Substitutions in a nanobody against photosystem I subunit IV

The target is photosystem I reaction center subunit IV from Trieres chinensis.

Target sequence: MISRGSKVRILRKESYWFNQVGTIATIDQSGIRYPAVVRFENVNYSGTNTNNFALEELIEVSEVETKSKEA

Starting nanobody: EVQLLESGGGEVQPGGSLRLSCAASGFTLQSSYDSWYRQAPGKQREWVSVIHYTTVTLYAESVKGRFTISRDNAKNTLYLQMSSLRAEDTAVYYCAKYEIVSPTSLKYYWGQGTLVTVKP

Folding the sequences together gives this model.
């Protein structure tokens, strides 16, 4: 399930972060076209480390069990 | 009803090859992402490869150059050609399809899995 904290790989070929992994910061519920805000560890040429994507442009790359599972 | 059925798993020696298949019914592969995941004993399920309907194919770094994802739309079947297999590739392999149900929500469909064992 893609949600806040999910690791996702970028499938949008035009993106600076194409084929790179980012982390879901939030999924906007207001009905905008690109609701998934993804944060990256590297910045683009403008110094930005986030961008918005549609869900069909993302693939979840790990099902990391959260440490809260044992808590 | 969406159904996915994996086949082609088995035992191989290190360096060997296997071809996994995933027969799909209840949807066409052309209309969504198709992917392979795997789960080794005692580990979390991890992504292996994806094929997008726009001909984009991507791979996890651990399999890049050794595995090839493909699909046959006429047979509604997804494939994973595995070569140069290693002990760490031992896992149950799952095909997965996800469907966008709204701009903010998606649903995963999983197969039953097929076991690949690479002998030490």
């Amino acid at each position: 399930m893609i949600s806040r904290g999910s690791k996702v790989r970028i499938l949008r070929k035009e993106s600076y972060w194409f084929n790179q992994v980012g982390t879901i910061a939030t999924i906007d519920q207001s009905g905008i076209r690109y609701p998934a805000v993804v944060r990256f560890e590297n910045v683009n040429y403008s110094g930005t480390n986030t961008n918005n994507f549609a869900l069909e442009e993302l693939i979840e790359v790990s099902e990391v069990e959260t440490k809260s599972k044992e808590a | 009803e969406v159904q996915l059925l994996e086949s082609g798993g088995g035992e191989v020696q290190p360096g060997g090859s296997l071809r996994l298949s995933c027969a799909a019914s209840g949807f066409t592969l052309q209309s969504s992402y198709d992917s392979w995941y795997r789960q080794a004993p005692g580990k979390q399920r991890e992504w292996v490869s994806v094929i997008h309907y726009t001909t984009v194919t991507l791979y996890a770094e651990s399999v890049k150059g050794r595995f090839t994802i493909s699909r046959d739309n006429a047979k509604n079947t997804l494939y994973l050609q595995m070569s140069s297999l290693r002990a760490e590739d031992t896992a149950v392999y799952y095909c997965a399809k996800y469907e966008i149900v709204s701009p903010t929500s998606l649903k995963y469909y999983w197969g039953q899995g097929t076991l690949v064992t690479v002998k030490p």

Every structure and every effect on binding here is a computer prediction, not a measurement.

Round 1 tries Y33M/T57I/Y98T. The binder's Y33, in CDR1, rests against target L11 and E56, its Y98 in CDR3 meets target I59, and its T57 in CDR2 has no lasting contact. Provided these substitutions are present, the predicted grip stays about the same, so the starting design remains the incumbent, the design to beat. Methionine covers target L11, L58 and I59, while threonine at 98 loses contact. A flexible nonpolar chain apparently can stand in for the ring at 33.

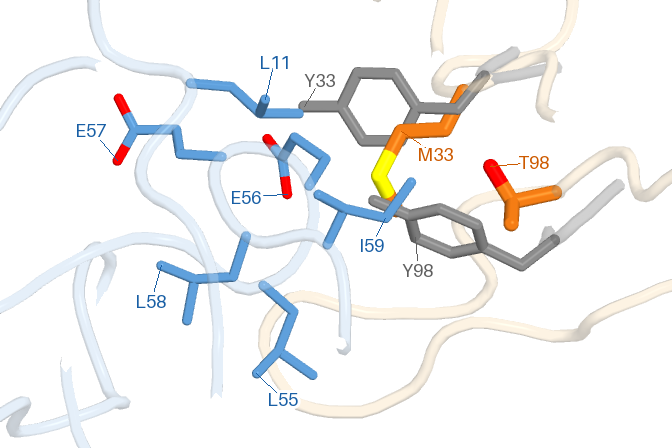
Y33M and Y98T near target L11, E56, L58 and I59, with old side chains gray, new ones orange and target residues blue. Here and below, any dashes link polar atoms that lie close in one sampled model; the text goes by what most predictions agree on, which may be fewer bonds.

Round 2 tests Y33V/V50I/T104S. Besides changing Y33, it alters CDR2's V50, which grazes target L11 and I59, and CDR3's T104, which sits against target I27, Q29 and P35 and hydrogen bonds to Q29. With this trio, the modelled hold loosens sharply. No reliable binding position emerges, so contacts cannot identify the cause.

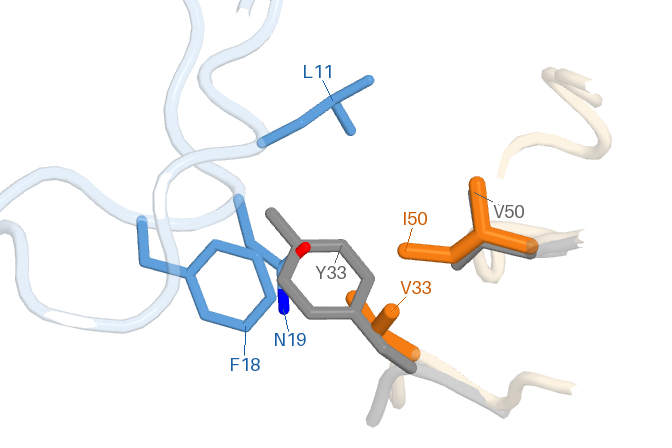
Y33V and V50I near target L11, F18 and N19, with the old binder overlaid on the new pose.

Round 3, Y33M/L58G/T104H, revisits two of those sites and adds the binder's L58, a CDR2 residue lying on target R9 and N19. If these changes are made, the nanobody is predicted to bind far worse, and it cannot be placed with confidence. Glycine's missing side chain or histidine's bulk could be responsible.

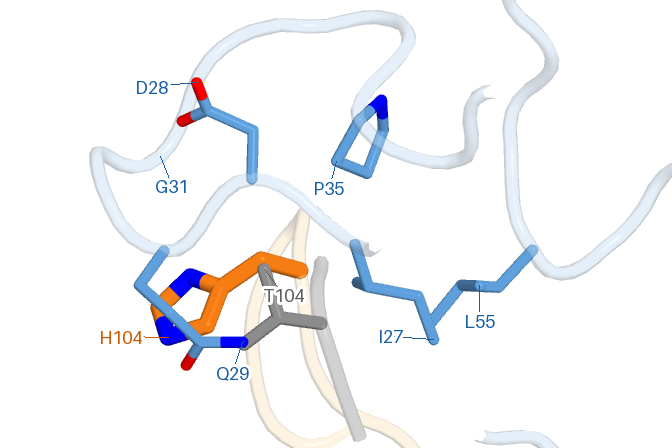
T104H beside target I27, Q29 and P35.

Round 4 makes Y33L/Y53S, replacing the tyrosine on target L11 and E56 and a CDR2 tyrosine with no regular partner. Provided both are present, the hold is expected to stay much as it was, and the incumbent stands. Leucine keeps the contact with target L11, suggesting that nonpolar packing does much of the work at 33.

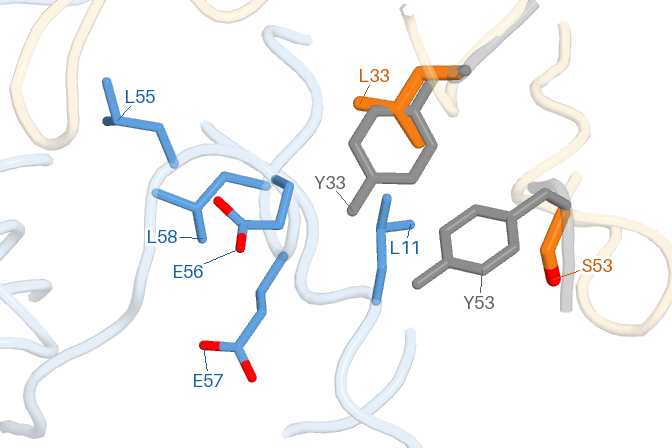
Y33L and Y53S with target L11, L55 and E56.

Round 5 brings H52T/T57I to CDR2, where H52 only brushes target L11 and E56 and T57 has no stable contact. With this pair, the predicted hold tightens, and the design becomes the incumbent. Threonine at 52 just skims target L11 and isoleucine finds no partner, so their contacts do not explain the gain. In the new incumbent, the binder's Y33 lies on target L11, L58 and I59 and hydrogen bonds to the backbone of that L58.

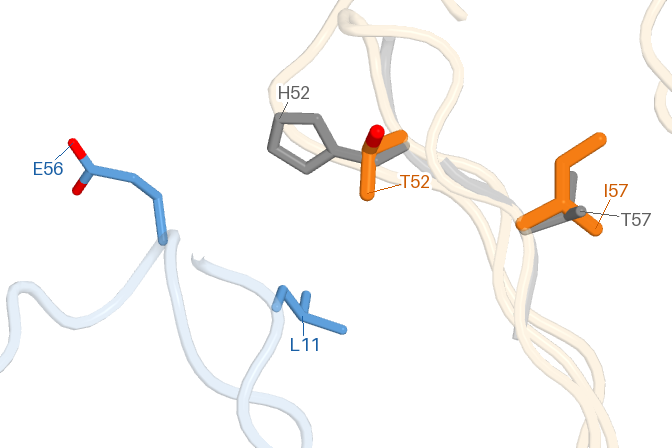
H52T and T57I with target L11 and E56.

Round 6 tries Y33M/P103W/L106V, changing that tyrosine and two CDR3 residues: P103, which grazes target P35 and L55, and L106, which leans on target L55. If these are made, the model expects weaker binding. Methionine touches target L11 and E56, valine meets target I2 and L55, and tryptophan spreads over target D28 through G31 and P35. The binder's T104 loses its bond to target Q29, perhaps crowded by its large new neighbor.

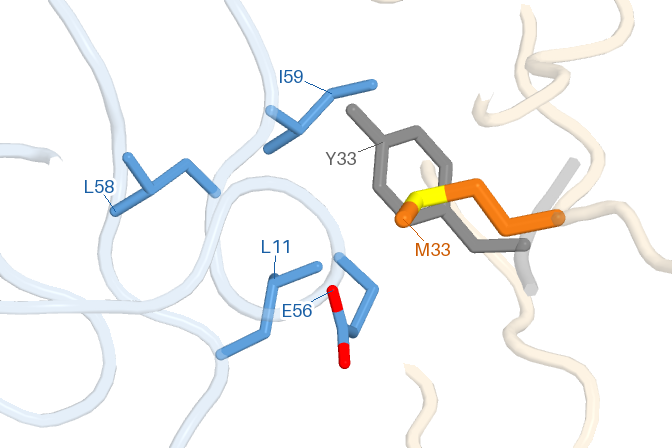
Y33M among target L11, E56, L58 and I59.

Round 7 tests Y98I/T104S/L106R. The binder's Y98 now touches target E56, T104 bonds to target Q29, and L106 rests on target L55. Provided all three are present, the computed hold loosens greatly. Arginine bonds to the backbone of target L55 and L58, but serine keeps only target P35 and isoleucine hardly reaches target I59. The nanobody shifts and its Y33 leaves target L58 and I59, which may outweigh the new bonds.

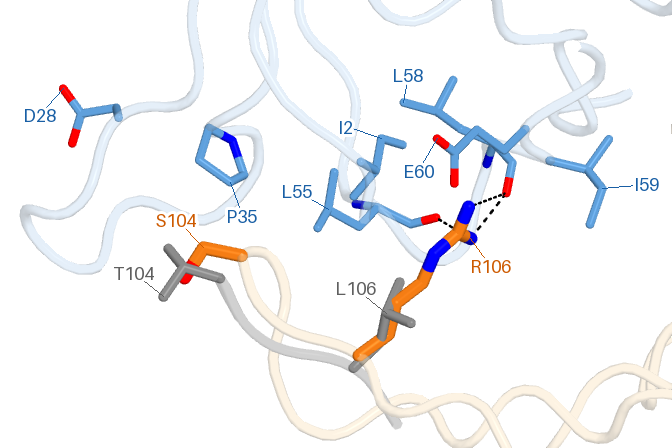
T104S and L106R with target P35, L55 and L58.

Round 8 is Y33W/T104Y/Y108V. It enlarges the residues bonded to target L58 and Q29, and shrinks CDR3's Y108, which brushes target M1, I2 and E60. With these changes, the predicted grip weakens. Tryptophan meets only target E56, tyrosine at 104 bonds to the backbone of target G31 instead of to Q29, and valine has no lasting contact. Leaving the nonpolar patch at target L11, L58 and I59 is a plausible cost.

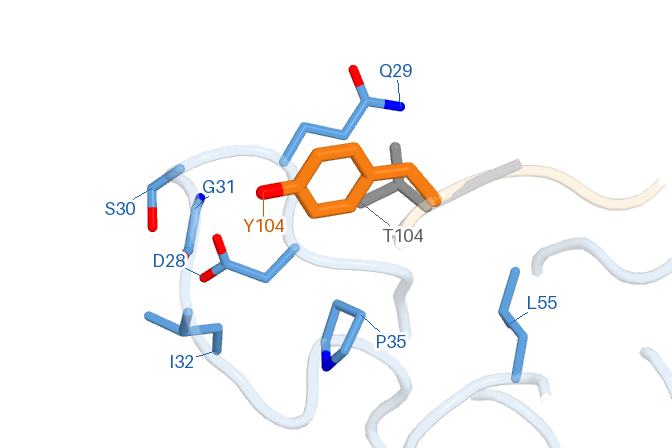
T104Y beside target D28, Q29, G31 and P35.

Round 9, Y33L/V56T, changes the tyrosine on that patch and a CDR2 valine against target K13 and F18. If both are made, the nanobody is expected to bind about equally well, so the incumbent stays. Leucine retains target L11. Threonine keeps both of valine's partners, probably because the two have nearly the same shape.

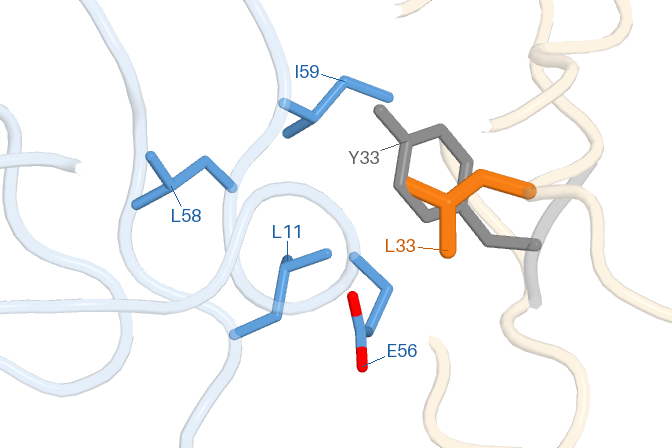
Y33L among target L11, E56, L58 and I59.

Round 10 makes P103T/T104S/L106R, in the CDR3 stretch lying along target I27, Q29, P35 and L55. Provided this set is present, the modelled hold tightens slightly, and all three substitutions carry forward. Threonine bonds to the backbone of target I32, and serine keeps the bond to target Q29. Arginine lies on target I2 and L55 and bonds to the backbone of target L55 and L58, a job suited to its long stem and polar tip. Round 7 shared two of these substitutions, so their value seems to depend on what occupies 98 and 103.

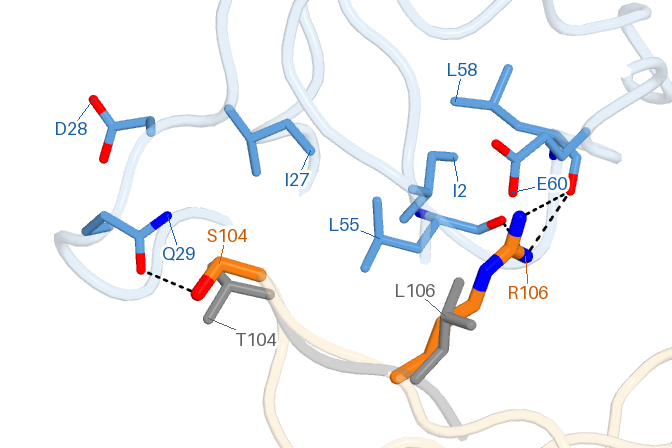
T104S and L106R with target I2, Q29, L55 and L58.

Round 11 tries Y33W/T55E/R106W. The binder's Y33 and R106 both bond to the target backbone, and its T55, in CDR2, bonds to target K13. With these replacements, the expected hold loosens. Glutamate finds no steady partner despite that lysine's opposite charge. Both tryptophans make contact, the one at 106 spanning target I2, L55 and L58 through E60, but neither keeps the backbone bonds. Broad packing may not repay the lost hydrogen bonds.

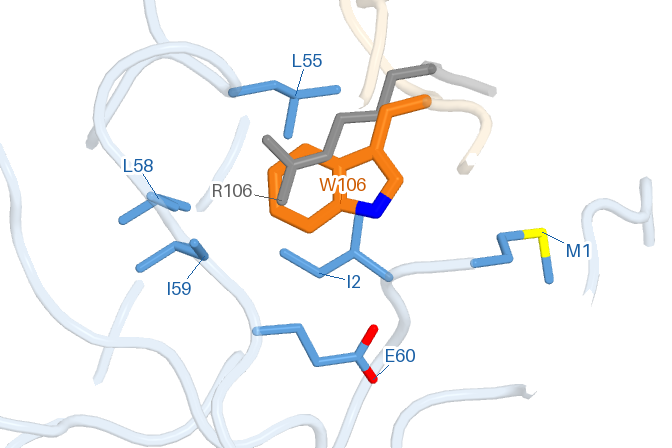
R106W against target I2, L55, L58, I59 and E60.

Round 12 tests T55Q/L58T/Y108H. The binder's T55 bonds to target K13, its L58 now lies on target F18 and N19, and its Y108 skims target E60. If these changes are made, predicted binding is far worse. Glutamine and histidine make no lasting contact, threonine keeps only target N19, and the binder's Y33 slips off target L58 and I59. A smaller, polar residue at binder position 58 may support this face poorly, though it is not tested alone.

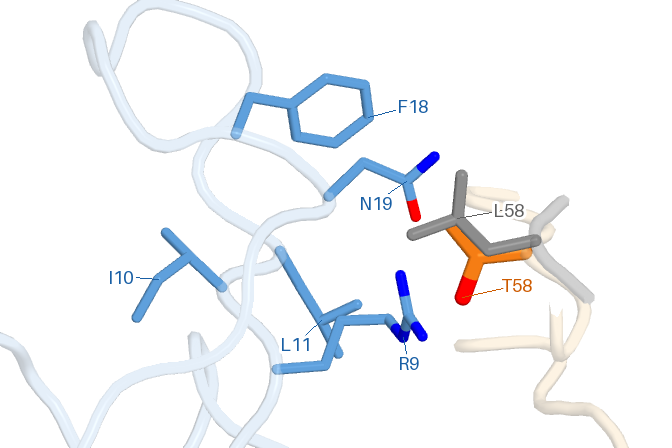
The binder's L58T beside target R9, F18 and N19.

Round 13, L58N/T103L/R106V, replaces the leucine on target F18 and N19 and the CDR3 residues bonded to the backbone of target I32, L55 and L58. Provided these are present, the computed grip weakens drastically, with no trustworthy pose to inspect. Neither new CDR3 side chain can hydrogen bond, and asparagine is much more polar than leucine, so several losses may combine.

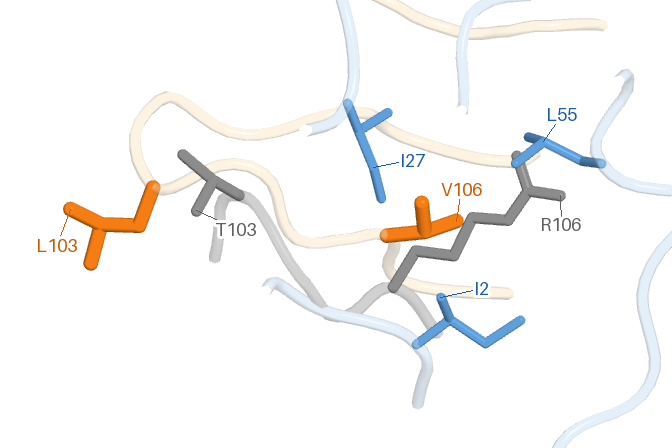
R106V and T103L near target I2, I27 and L55, with the old binder overlaid on the new pose.

Round 14 is L58H/T103M/S105Q. It again changes the partners of target F18, N19 and I32, plus a CDR3 serine that grazes target L55. With this trio, the modelled hold loosens severely, and the complex is too uncertain to read. Suspicion falls on losing the binder's L58, a change shared with rounds 3, 12 and 13.

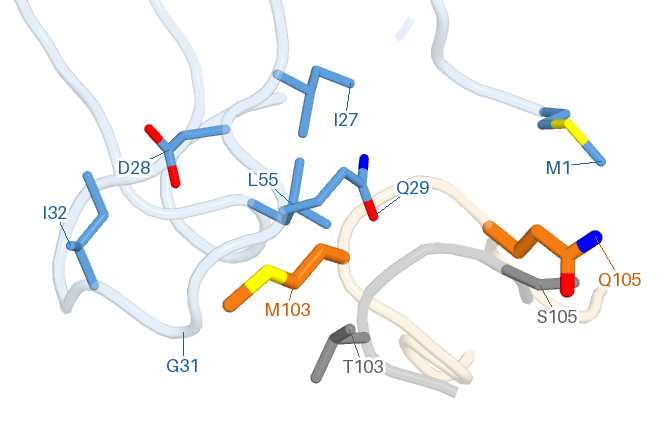
T103M and S105Q near target Q29, I32 and L55, with the old binder superposed on the new pose.

Round 15 makes Y33R/Y98F/T103S. The binder's Y33 covers the nonpolar patch, Y98 brushes target E56, and T103 bonds to target I32. If these are made, the nanobody is predicted to bind worse. Arginine touches only target E56, phenylalanine meets target E56 and I59, and serine rests on target G31 without the old bond. A charged side chain is probably a poor cover for the patch.

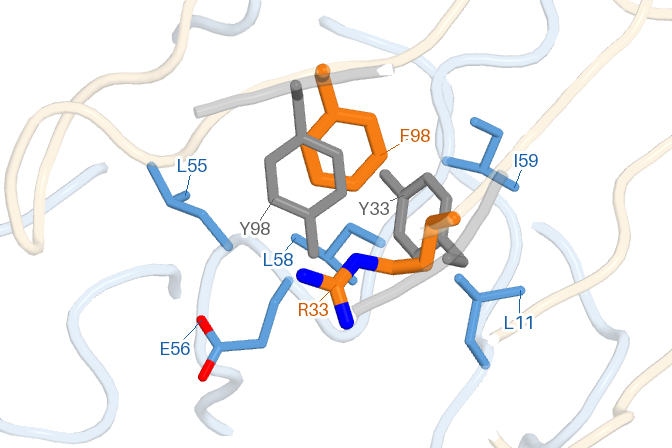
Y33R and Y98F with target L11, E56, L58 and I59.

Round 16 tries T52Y/S104F/R106Y. The binder's T52 skims target L11, S104 bonds to target Q29, and R106 bonds to target L55 and L58. Provided the three rings are present, the hold is expected to loosen. Tyrosine at 52 meets target L11, phenylalanine lies on target Q29 and P35, and tyrosine at 106 bonds to the backbone of target I2. The earlier bonds disappear, as do the contacts of binder V56 with target K13 and binder L58 with target F18, suggesting that the bulk disturbs the fit.

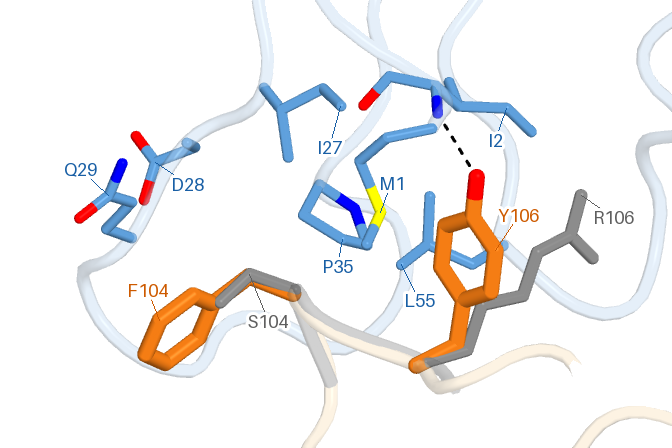
R106Y and S104F with target M1, I2, Q29, P35 and L55.

Round 17 tests Y98I/I100L/V101L in CDR3. Y98 only grazes target E56, and the other two have no steady partner. With these substitutions, the predicted hold tightens, giving a new incumbent. Only the leucine at 100 makes lasting contact, with target E56. Nearby, target E60 gains a salt bridge from the binder's R106 and a hydrogen bond from its Y108. The benefit may be indirect, through a better seated loop, and Y98I is evidently tolerable in this setting despite round 7.

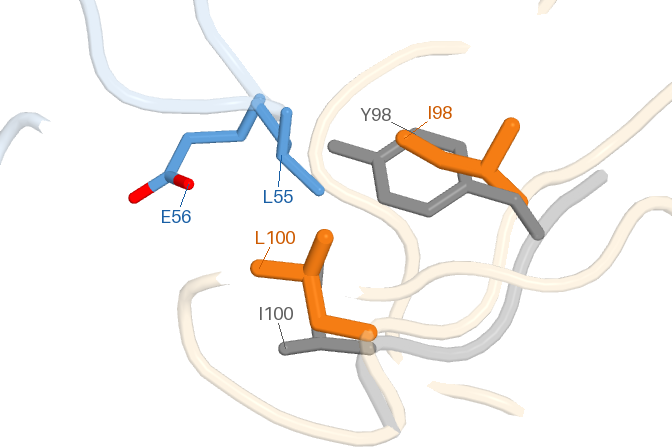
I100L and Y98I near target L55 and E56.

Round 18 is Y33M/T103L/Y108T. The binder's Y33 covers the nonpolar patch, T103 bonds to target I32, and Y108 engages target E60, V64 and S68. If these changes are made, computed binding is about equal, and the incumbent stays. Methionine still covers the patch, leucine only brushes the loop around target I32, and threonine loses contact. A new salt bridge from the binder's framework R45 to target E63 may offset the losses.

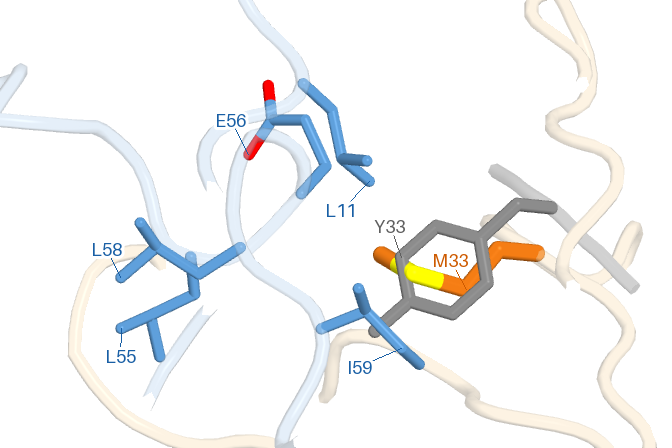
Y33M among target L11, E56, L58 and I59.

The best design comes from round 17 and carries H52T/T57I/Y98I/I100L/V101L/P103T/T104S/L106R. It is predicted to bind far better than the starting nanobody, with a confidently modelled interface.

Final sequence: EVQLLESGGGEVQPGGSLRLSCAASGFTLQSSYDSWYRQAPGKQREWVSVITYTTVILYAESVKGRFTISRDNAKNTLYLQMSSLRAEDTAVYYCAKIELLSTSSRKYYWGQGTLVTVKP

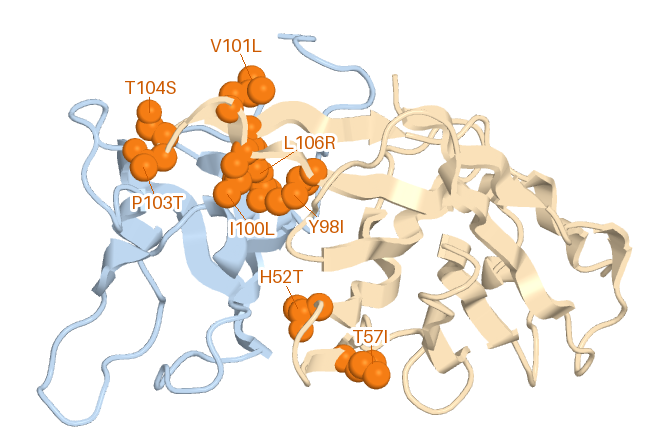
The whole final complex, with the target pale blue, the binder pale orange and side chains that differ from the start as orange spheres.

The predictions favor a binder that covers target L11, L58 and I59 and surrounds that patch with hydrogen bonds. Tyrosine at binder position 33 offers both packing and a backbone bond, though methionine and leucine appear tolerable. Framework Y37 and W47 also pack against target I59, while W110 reaches target V64 and E65. In CDR2, the favored residues are valine or threonine at 56, against target K13 and F18, and leucine at 58, against target F18 and N19, along with the H52T/T57I pair.

In CDR3, the predictions favor small hydroxyl side chains at 103 and 104 for target I32 and Q29, arginine at 106 for the target backbone and E60, and tyrosine at 108 for the same glutamate, although 103 and 108 have some latitude. Aliphatic residues at 98, 100 and 101 are favored as the Y98I/I100L/V101L set. The changes to avoid are replacing the binder's L58, putting tryptophan, arginine or valine at 33, and placing aromatic rings at 103, 104 or 106. Each appears only in designs with weaker predicted binding, though always alongside other substitutions.